# Side-chain changes in a minibinder for an HxlR-type protein

The starting design is a helical minibinder of 91 residues that sits against the helices of its target, an HTH hxlR-type domain-containing protein from unclassified Candidatus Gracilibacteria. All structures and outcomes here are computed, and none has been tested by experiment.

Target sequence: MKKPIKQEITEHEKEYCPFTQLIHFLSKKWIIIIIKSISDGCKSFSTIEKNLVGVNPRILSNRLKELQEMGFVKKKIISETPLKAIYCLTKKGESLSKHIDSISSWAKENMKK

Starting design: SEFAKLMMFLVTHIFLKEAGMPFEDIEEVLNEQANTIEEIEEEEGEELSDDEALKKFRPAWIAIVKLAKKGNATKKDLKKQKKLIREAKNN

Structure prediction before any mutation:
Amino acid sequence: MKKPIKQEITEHEKEYCPFTQLIHFLSKKWIIIIIKSISDGCKSFSTIEKNLVGVNPRILSNRLKELQEMGFVKKKIISETPLKAIYCLTKKGESLSKHIDSISSWAKENMKK
Amino acid sequence: SEFAKLMMFLVTHIFLKEAGMPFEDIEEVLNEQANTIEEIEEEEGEELSDDEALKKFRPAWIAIVKLAKKGNATKKDLKKQKKLIREAKNN
Repeated sequence: MKKPIKQEITEHEKEYCPFTQLIHFLSKKWIIIIIKSISDGCKSFSTIEKNLVGVNPRILSNRLKELQEMGFVKKKIISETPLKAIYCLTKKGESLSKHIDSISSWAKENMKK
Repeated sequence: SEFAKLMMFLVTHIFLKEAGMPFEDIEEVLNEQANTIEEIEEEEGEELSDDEALKKFRPAWIAIVKLAKKGNATKKDLKKQKKLIREAKNN
């Protein structure tokens, strides 16, 4: 069932090293796309959902919660009657968006594929 | 996978910027990492799996986290970081 040596090392590395933890988080489906979807302004859940063709709403909700927990996204309530909320990048999330742009530019020139 | 490699480069960029490294030096580290990956894949004749990449580059990435915590990265830090990255092919 398990590869004891590989499983033990990999799980330990993931739990202990912030570098690998961030790689794993950012590699989750929809995470990068959500960041980019909000990068030009705050968006409602439904607007984000429309931009992410094929996303399951339960998964989108979970990804937004994870992004909030990591400090990249914040939820703002703009009306309570009816209830309306928007999702915005935090300062940390804006920085991440800029890093994504920088790495995309670097990759375009330095990775042939 | 190519996406996983891109995430490794993204996270490298994030942490080295936090360490205070100027953009030109970060590019040197990214290029070293990319070149080392190519050397490993050419010698082994197949793509480097995500798990194997995480294992081979672990010492280099732990060092990057330490630099980010310390800040004020120097040219000595750049040289050491590039060496740790090149050594990944032997890990």

The binder's first helix lies across two stretches of the target, Pro18 to Ile32 and His99 to Met111. Its second helix meets target Trp106, while its third covers target Phe19, Thr20 and Ile23. Each variant is made from the best design so far, initially this one.

## 1. Leucine in place of Ile14

Problem: Ile14, in the binder's first helix, rests against target His99. Can its isomer leucine do the same job?

Solution: The variant ranks far worse and cannot be placed reliably on the target. Isoleucine branches nearer the backbone than leucine, and that shape may matter here.

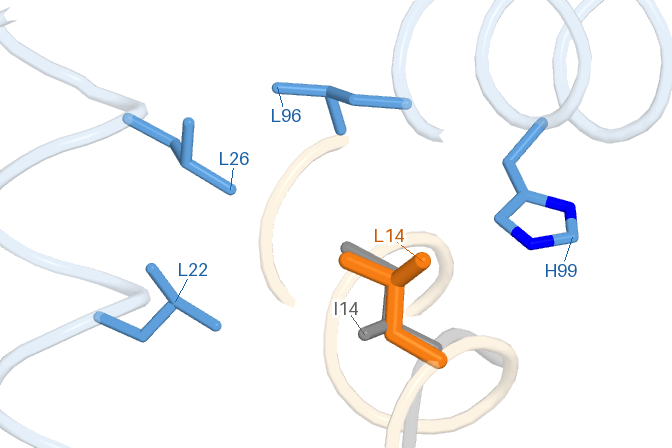
Leucine (orange) in place of binder Ile14 (gray), with target Leu22, Leu26, Leu96 and His99 in blue. Here and below, any dashes link polar atoms that lie close in one sampled model; the text counts only contacts that most of the models share.

## 2. Phenylalanine in place of Ile14

Problem: What if an aromatic ring takes over binder Ile14's contact with target His99?

Solution: Predicted affinity decreases sharply. Phe14 touches His99 and also target Leu22, so the contacts alone do not explain the loss. Together with the leucine result, it suggests a site fitted to isoleucine's shape.

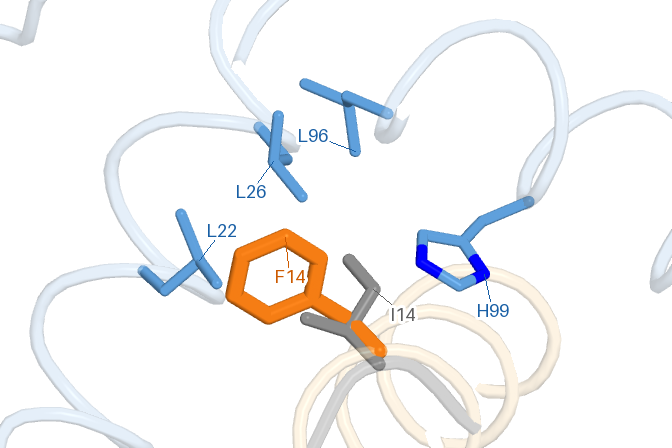
Phenylalanine in place of binder Ile14, with target Leu22, Leu26, Leu96 and His99.

## 3. Phenylalanine in place of Leu10, glutamate in place of Lys17

Problem: In the first helix, Leu10 sits among target Leu26, His99, Ile100 and Ile103, and Lys17 touches His99. What follows from enlarging one and reversing the other's charge?

Solution: The pair is predicted to weaken binding greatly, and no dependable bound arrangement emerges. The ring may crowd its neighbors, but the two effects cannot be separated.

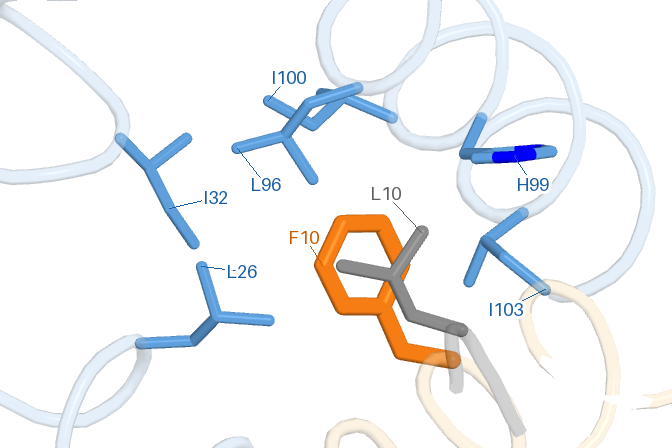
Phenylalanine in place of binder Leu10, with target Leu26, His99, Ile100 and Ile103.

## 4. Tyrosine in place of Leu30

Problem: Leu30, in the binder's second helix, lies against target Trp106. How does tyrosine fare beside that ring?

Solution: It ranks far worse, leaving the binder's position uncertain. Aromatic rings can pack well together, but this one may need more room than leucine leaves.

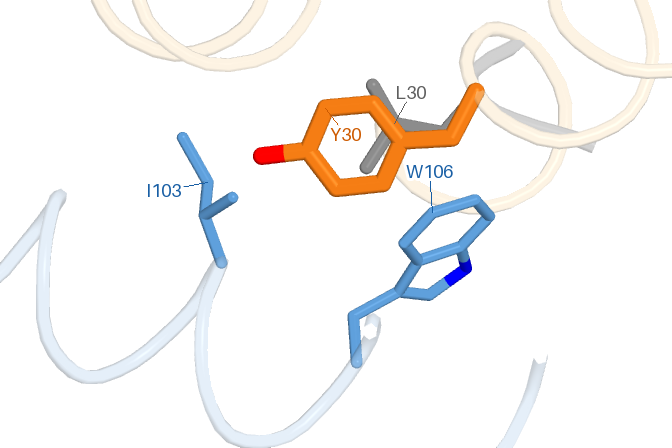
Tyrosine in place of binder Leu30, with target Ile103 and Trp106.

## 5. Valine in place of Asn31

Problem: Asn31, also in the second helix, forms a hydrogen bond with target Trp106. What does a small nonpolar side chain do here?

Solution: Predicted affinity decreases steeply, with no reliable model of the complex. Valine's side chain cannot form a hydrogen bond, which is a likely cause.

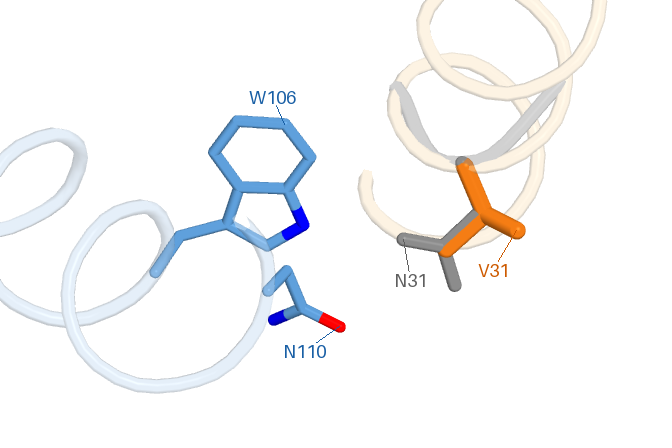
Valine in place of binder Asn31, overlaid on the earlier design's pose, with target Trp106 and Asn110.

## 6. Leucine in place of Ile64

Problem: Ile64, in the binder's third helix, touches target Phe19. Does moving the side chain's branch point matter?

Solution: The variant ranks worse. Leu64 still touches Phe19, so the contacts offer no clear reason, though leucine may fit the ring less closely.

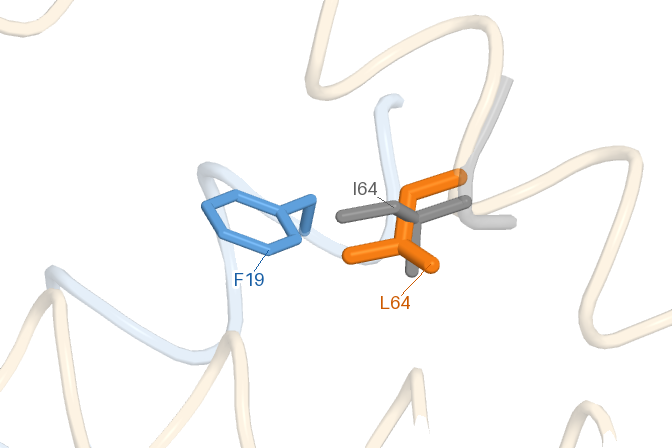
Leucine in place of binder Ile64, with target Phe19.

## 7. Tyrosine in place of Met7

Problem: Met7, in the first helix, reaches target Leu26, Ser27 and Ile32. How does tyrosine suit that surface?

Solution: The change is predicted to weaken binding severely, and where the binder sits becomes unclear. Flexible methionine can probably follow contours that a rigid ring cannot.

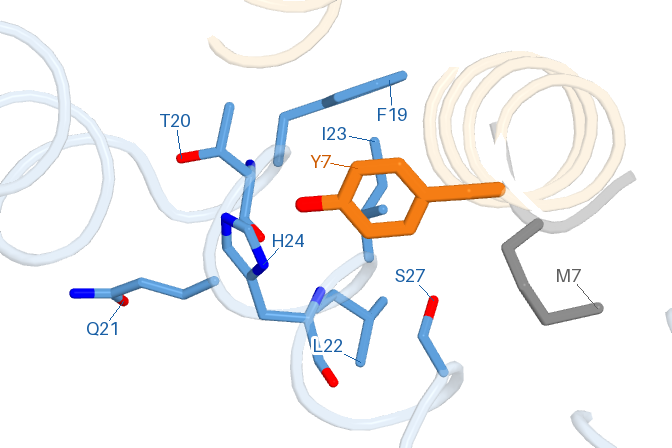
Tyrosine in place of binder Met7, overlaid on the earlier design's pose, with target residues including Ile23, His24 and Ser27.

## 8. Valine in place of Phe15

Problem: Phe15, in the first helix, covers target Pro18 and Phe19. What happens with a smaller hydrophobic residue?

Solution: This variant ranks far worse and has no trustworthy placement. Valine is probably too short to cover both target rings, and it lacks an aromatic face.

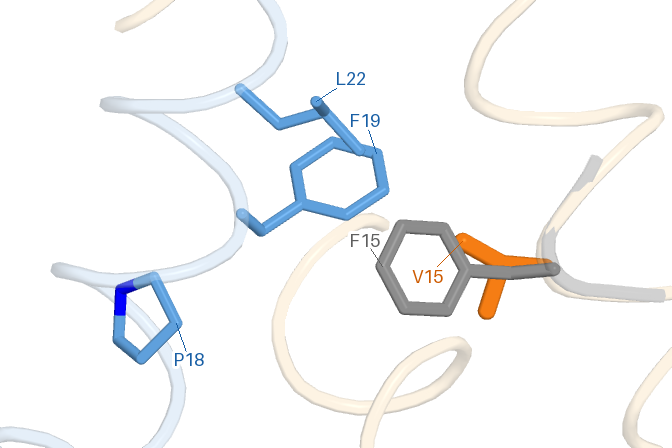
Valine in place of binder Phe15, with target Pro18, Phe19 and Leu22.

## 9. Isoleucine in place of Phe15, proline in place of Asn31

Problem: Binder Phe15 meets target Pro18 and Phe19, while binder Asn31 hydrogen-bonds to target Trp106. What comes of changing both?

Solution: Predicted affinity decreases greatly, and the bound geometry is uncertain. Isoleucine removes the ring, while proline removes the bonding group and tends to disrupt helices. Either or both could be responsible.

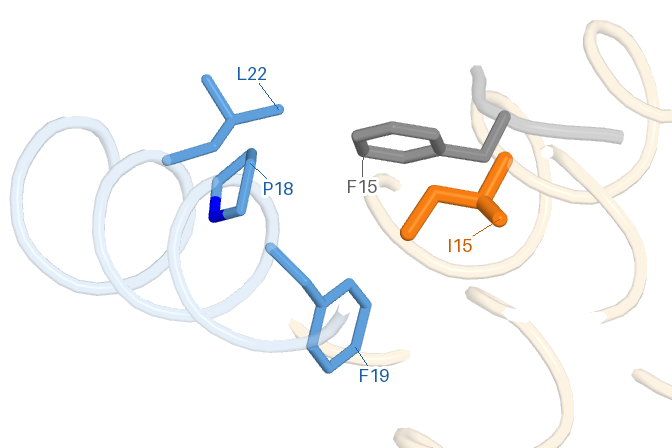
Isoleucine in place of binder Phe15, with target Pro18, Phe19 and Leu22.

## 10. Phenylalanine in place of Asn31

Problem: Can an aromatic ring stand in for binder Asn31's hydrogen bond to target Trp106?

Solution: The variant ranks far worse. Phe31 only grazes Trp106, and binder Ala34 loses contact with it. Binder Glu27 gains a hydrogen bond to Trp106 and binder Leu6 reaches target Ile103, but apparently neither compensates. As with valine, losing asparagine's bond seems costly.

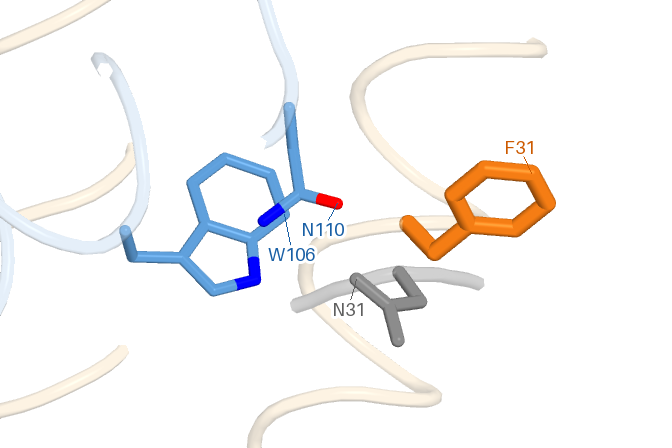
Phenylalanine in place of binder Asn31, with target Trp106 and Asn110.

## 11. Phenylalanine in place of Leu30

Problem: Binder Leu30 leans on target Trp106. How does a ring without tyrosine's hydroxyl behave there?

Solution: It too is predicted to weaken binding greatly. Phe30 touches target Ile103 and Trp106, and binder Leu54 gains target Ile23. However, Trp106 loses its hydrogen bond with binder Asn31 and its contact with binder Ala34. Both aromatic variants suggest that bulk here disturbs the fit around Trp106.

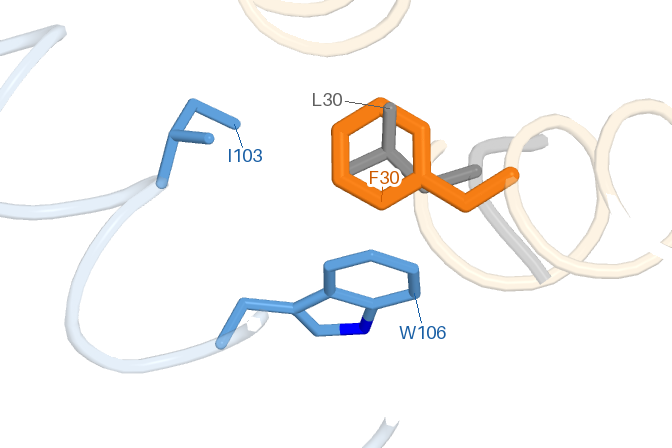
Phenylalanine in place of binder Leu30, with target Ile103 and Trp106.

## 12. Phenylalanine in place of Trp61

Problem: Trp61, in the third helix, contacts target Phe19 and Ile23. What does a smaller ring do?

Solution: The variant ranks better and replaces the starting design as the best design so far. Phe61 keeps Phe19 but no longer reaches Ile23. That loss does not explain the gain; perhaps a smaller side chain lets the surrounding helices settle more comfortably.

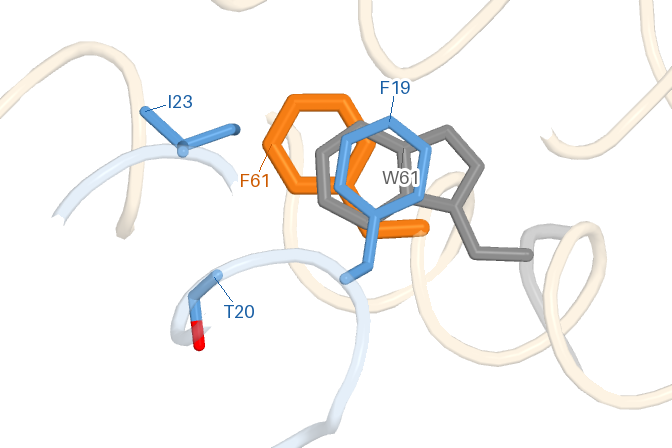
Phenylalanine in place of binder Trp61, with target Phe19, Thr20 and Ile23.

## 13. Leucine in place of Ala34

Problem: Ala34, in the second helix, touches target Trp106 with just a methyl group for a side chain. What does a longer one do?

Solution: Predicted affinity increases, and Leu34 is carried forward with Phe61. It keeps Trp106 and also reaches target Asn110 and Met111, probably filling space that alanine leaves open.

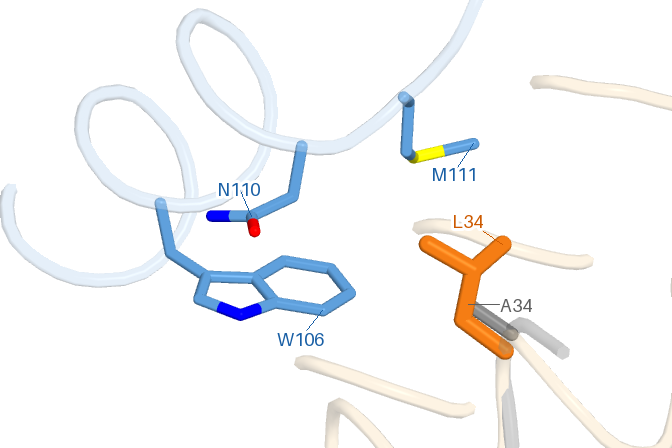
Leucine in place of binder Ala34, with target Trp106, Asn110 and Met111.

## 14. Tyrosine in place of Leu10

Problem: Binder Leu10 lies among target Leu26, His99, Ile100 and Ile103. How does this site respond to a ring bearing a hydroxyl?

Solution: The variant ranks far worse. Tyr10 keeps Ile100 and Ile103, reaches target Ile32 and hydrogen-bonds to target Ser104, but gives up Leu26 and His99. Binder Leu6 also loses target Met111, and binder His13 loses target Ser102. The ring may displace the helix, which would fit the earlier variant containing Phe10.

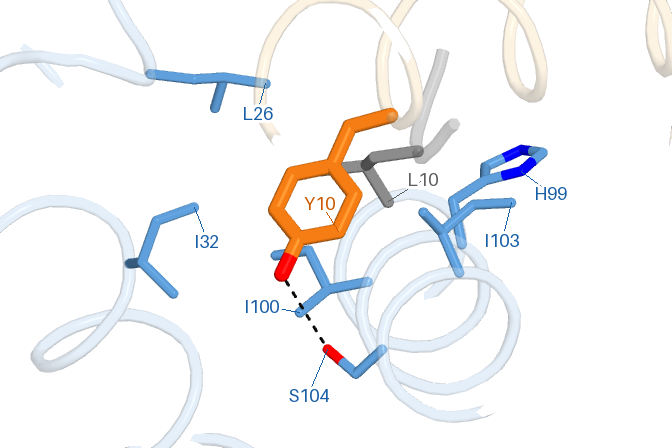
Tyrosine in place of binder Leu10, with target Leu26, Ile32, His99, Ile100, Ile103 and Ser104.

## 15. Isoleucine in place of Phe61

Problem: Binder Phe61 rests on target Phe19. Does this position need to be aromatic?

Solution: Predicted affinity is about unchanged, so Phe61 stays. Ile61 touches target Tyr16 and Phe19, and binder Leu54 picks up target Thr20. A hydrophobic residue smaller than tryptophan seems sufficient, with or without a ring.

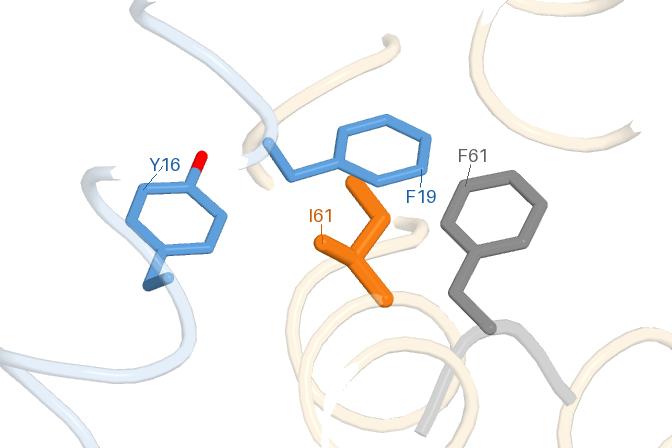
Isoleucine in place of binder Phe61, with target Tyr16 and Phe19.

## 16. Threonine in place of Lys17, glutamate in place of Phe23

Problem: Binder Lys17 touches target His99, while Phe23, in the second helix, has no consistent target contact. How do these changes fare together?

Solution: They are predicted to strengthen binding, and both are kept. Thr17 still touches His99, and Glu23 just brushes target Ser102. Binder His13 loses its packing against His99 but retains its hydrogen bond. These contacts give no clear explanation. The more negative charge might help, but neither change can be credited alone.

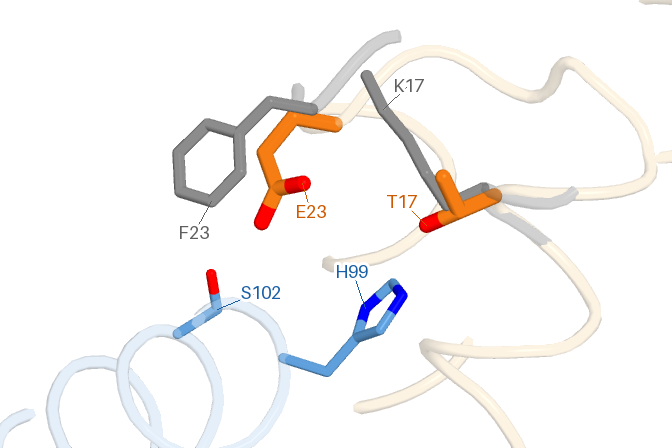
Threonine in place of binder Lys17 and glutamate in place of binder Phe23, with target His99 and Ser102.

## 17. Histidine in place of Leu6

Problem: Leu6, in the first helix, lies against target Met111. What does a polar ring do there?

Solution: The variant ranks far worse. His6 makes only glancing contact with target Ile103, Ser104 and Ala107. Binder His13 loses target Ser102, and binder Asn31 loses its hydrogen bond to target Trp106. Leucine's nonpolar contact with methionine may steady this whole region.

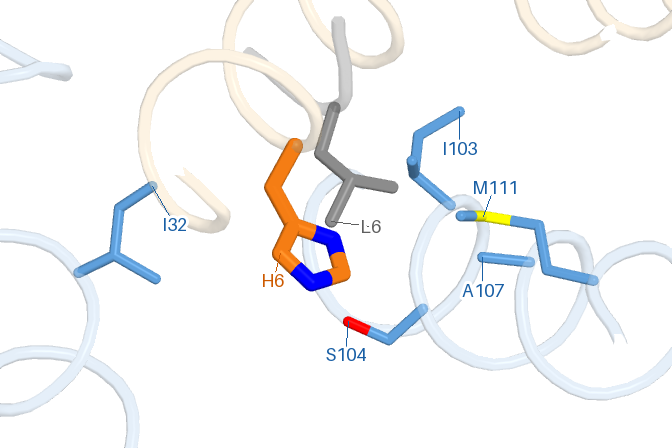
Histidine in place of binder Leu6, with target Ile103, Ser104, Ala107 and Met111.

## 18. Glutamine in place of Glu27

Problem: Glu27, in the second helix, lies alongside target Trp106. Does its negative charge matter?

Solution: The variant ranks about the same, and Glu27 stays. Gln27 makes the same contact, suggesting that the shared shape matters more than the charge.

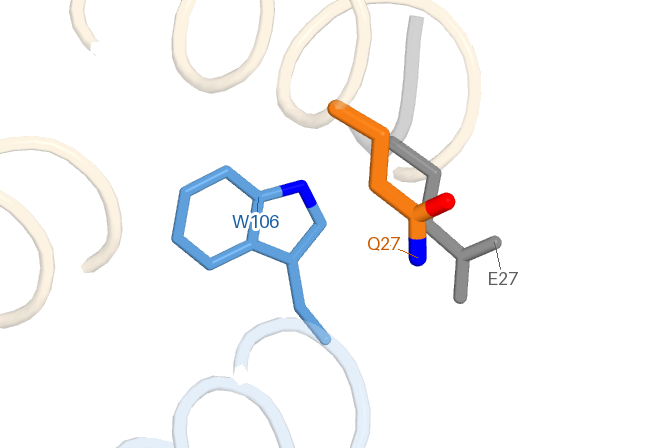
Glutamine in place of binder Glu27, with target Trp106.

## The best design and what the target wants

Variant 16 is the best design overall and ranks far better than the start. It carries threonine in place of Lys17, glutamate in place of Phe23, leucine in place of Ala34 and phenylalanine in place of Trp61.

Final design: SEFAKLMMFLVTHIFLTEAGMPEEDIEEVLNEQLNTIEEIEEEEGEELSDDEALKKFRPAFIAIVKLAKKGNATKKDLKKQKKLIREAKNN

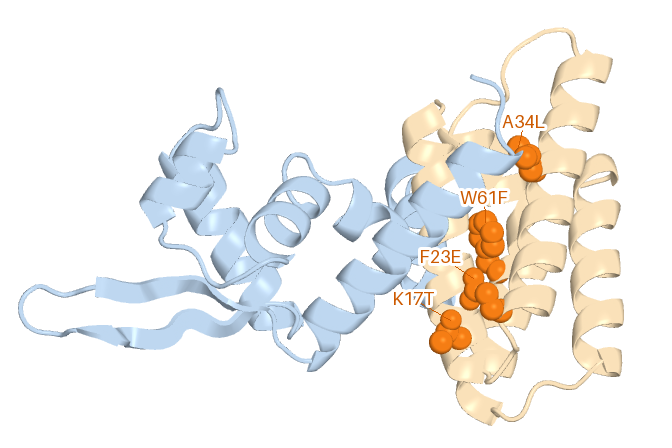
The final complex, with the target pale blue, the binder pale orange and the side chains that differ from the start as orange spheres.

The predictions favor a closely fitted hydrophobic face on the binder's first helix: Leu6 against target Met111, flexible Met7 and Leu10 against target Leu26, Ile14 between target Leu22 and His99, and aromatic Phe15 over target Pro18 and Phe19. Nearby, binder Thr17 and Glu23 are favored as a pair.

Around target Trp106, they favor binder Leu30, a hydrogen bond from Asn31 and leucine's longer reach at position 34, with either glutamate or glutamine at 27. Against target Phe19, they favor isoleucine at binder position 64 and phenylalanine or isoleucine over tryptophan at 61.

They argue against the rings tried at binder positions 6, 7, 10, 14, 30 and 31, against shrinking Phe15, and against treating leucine as interchangeable with isoleucine at 14 or 64.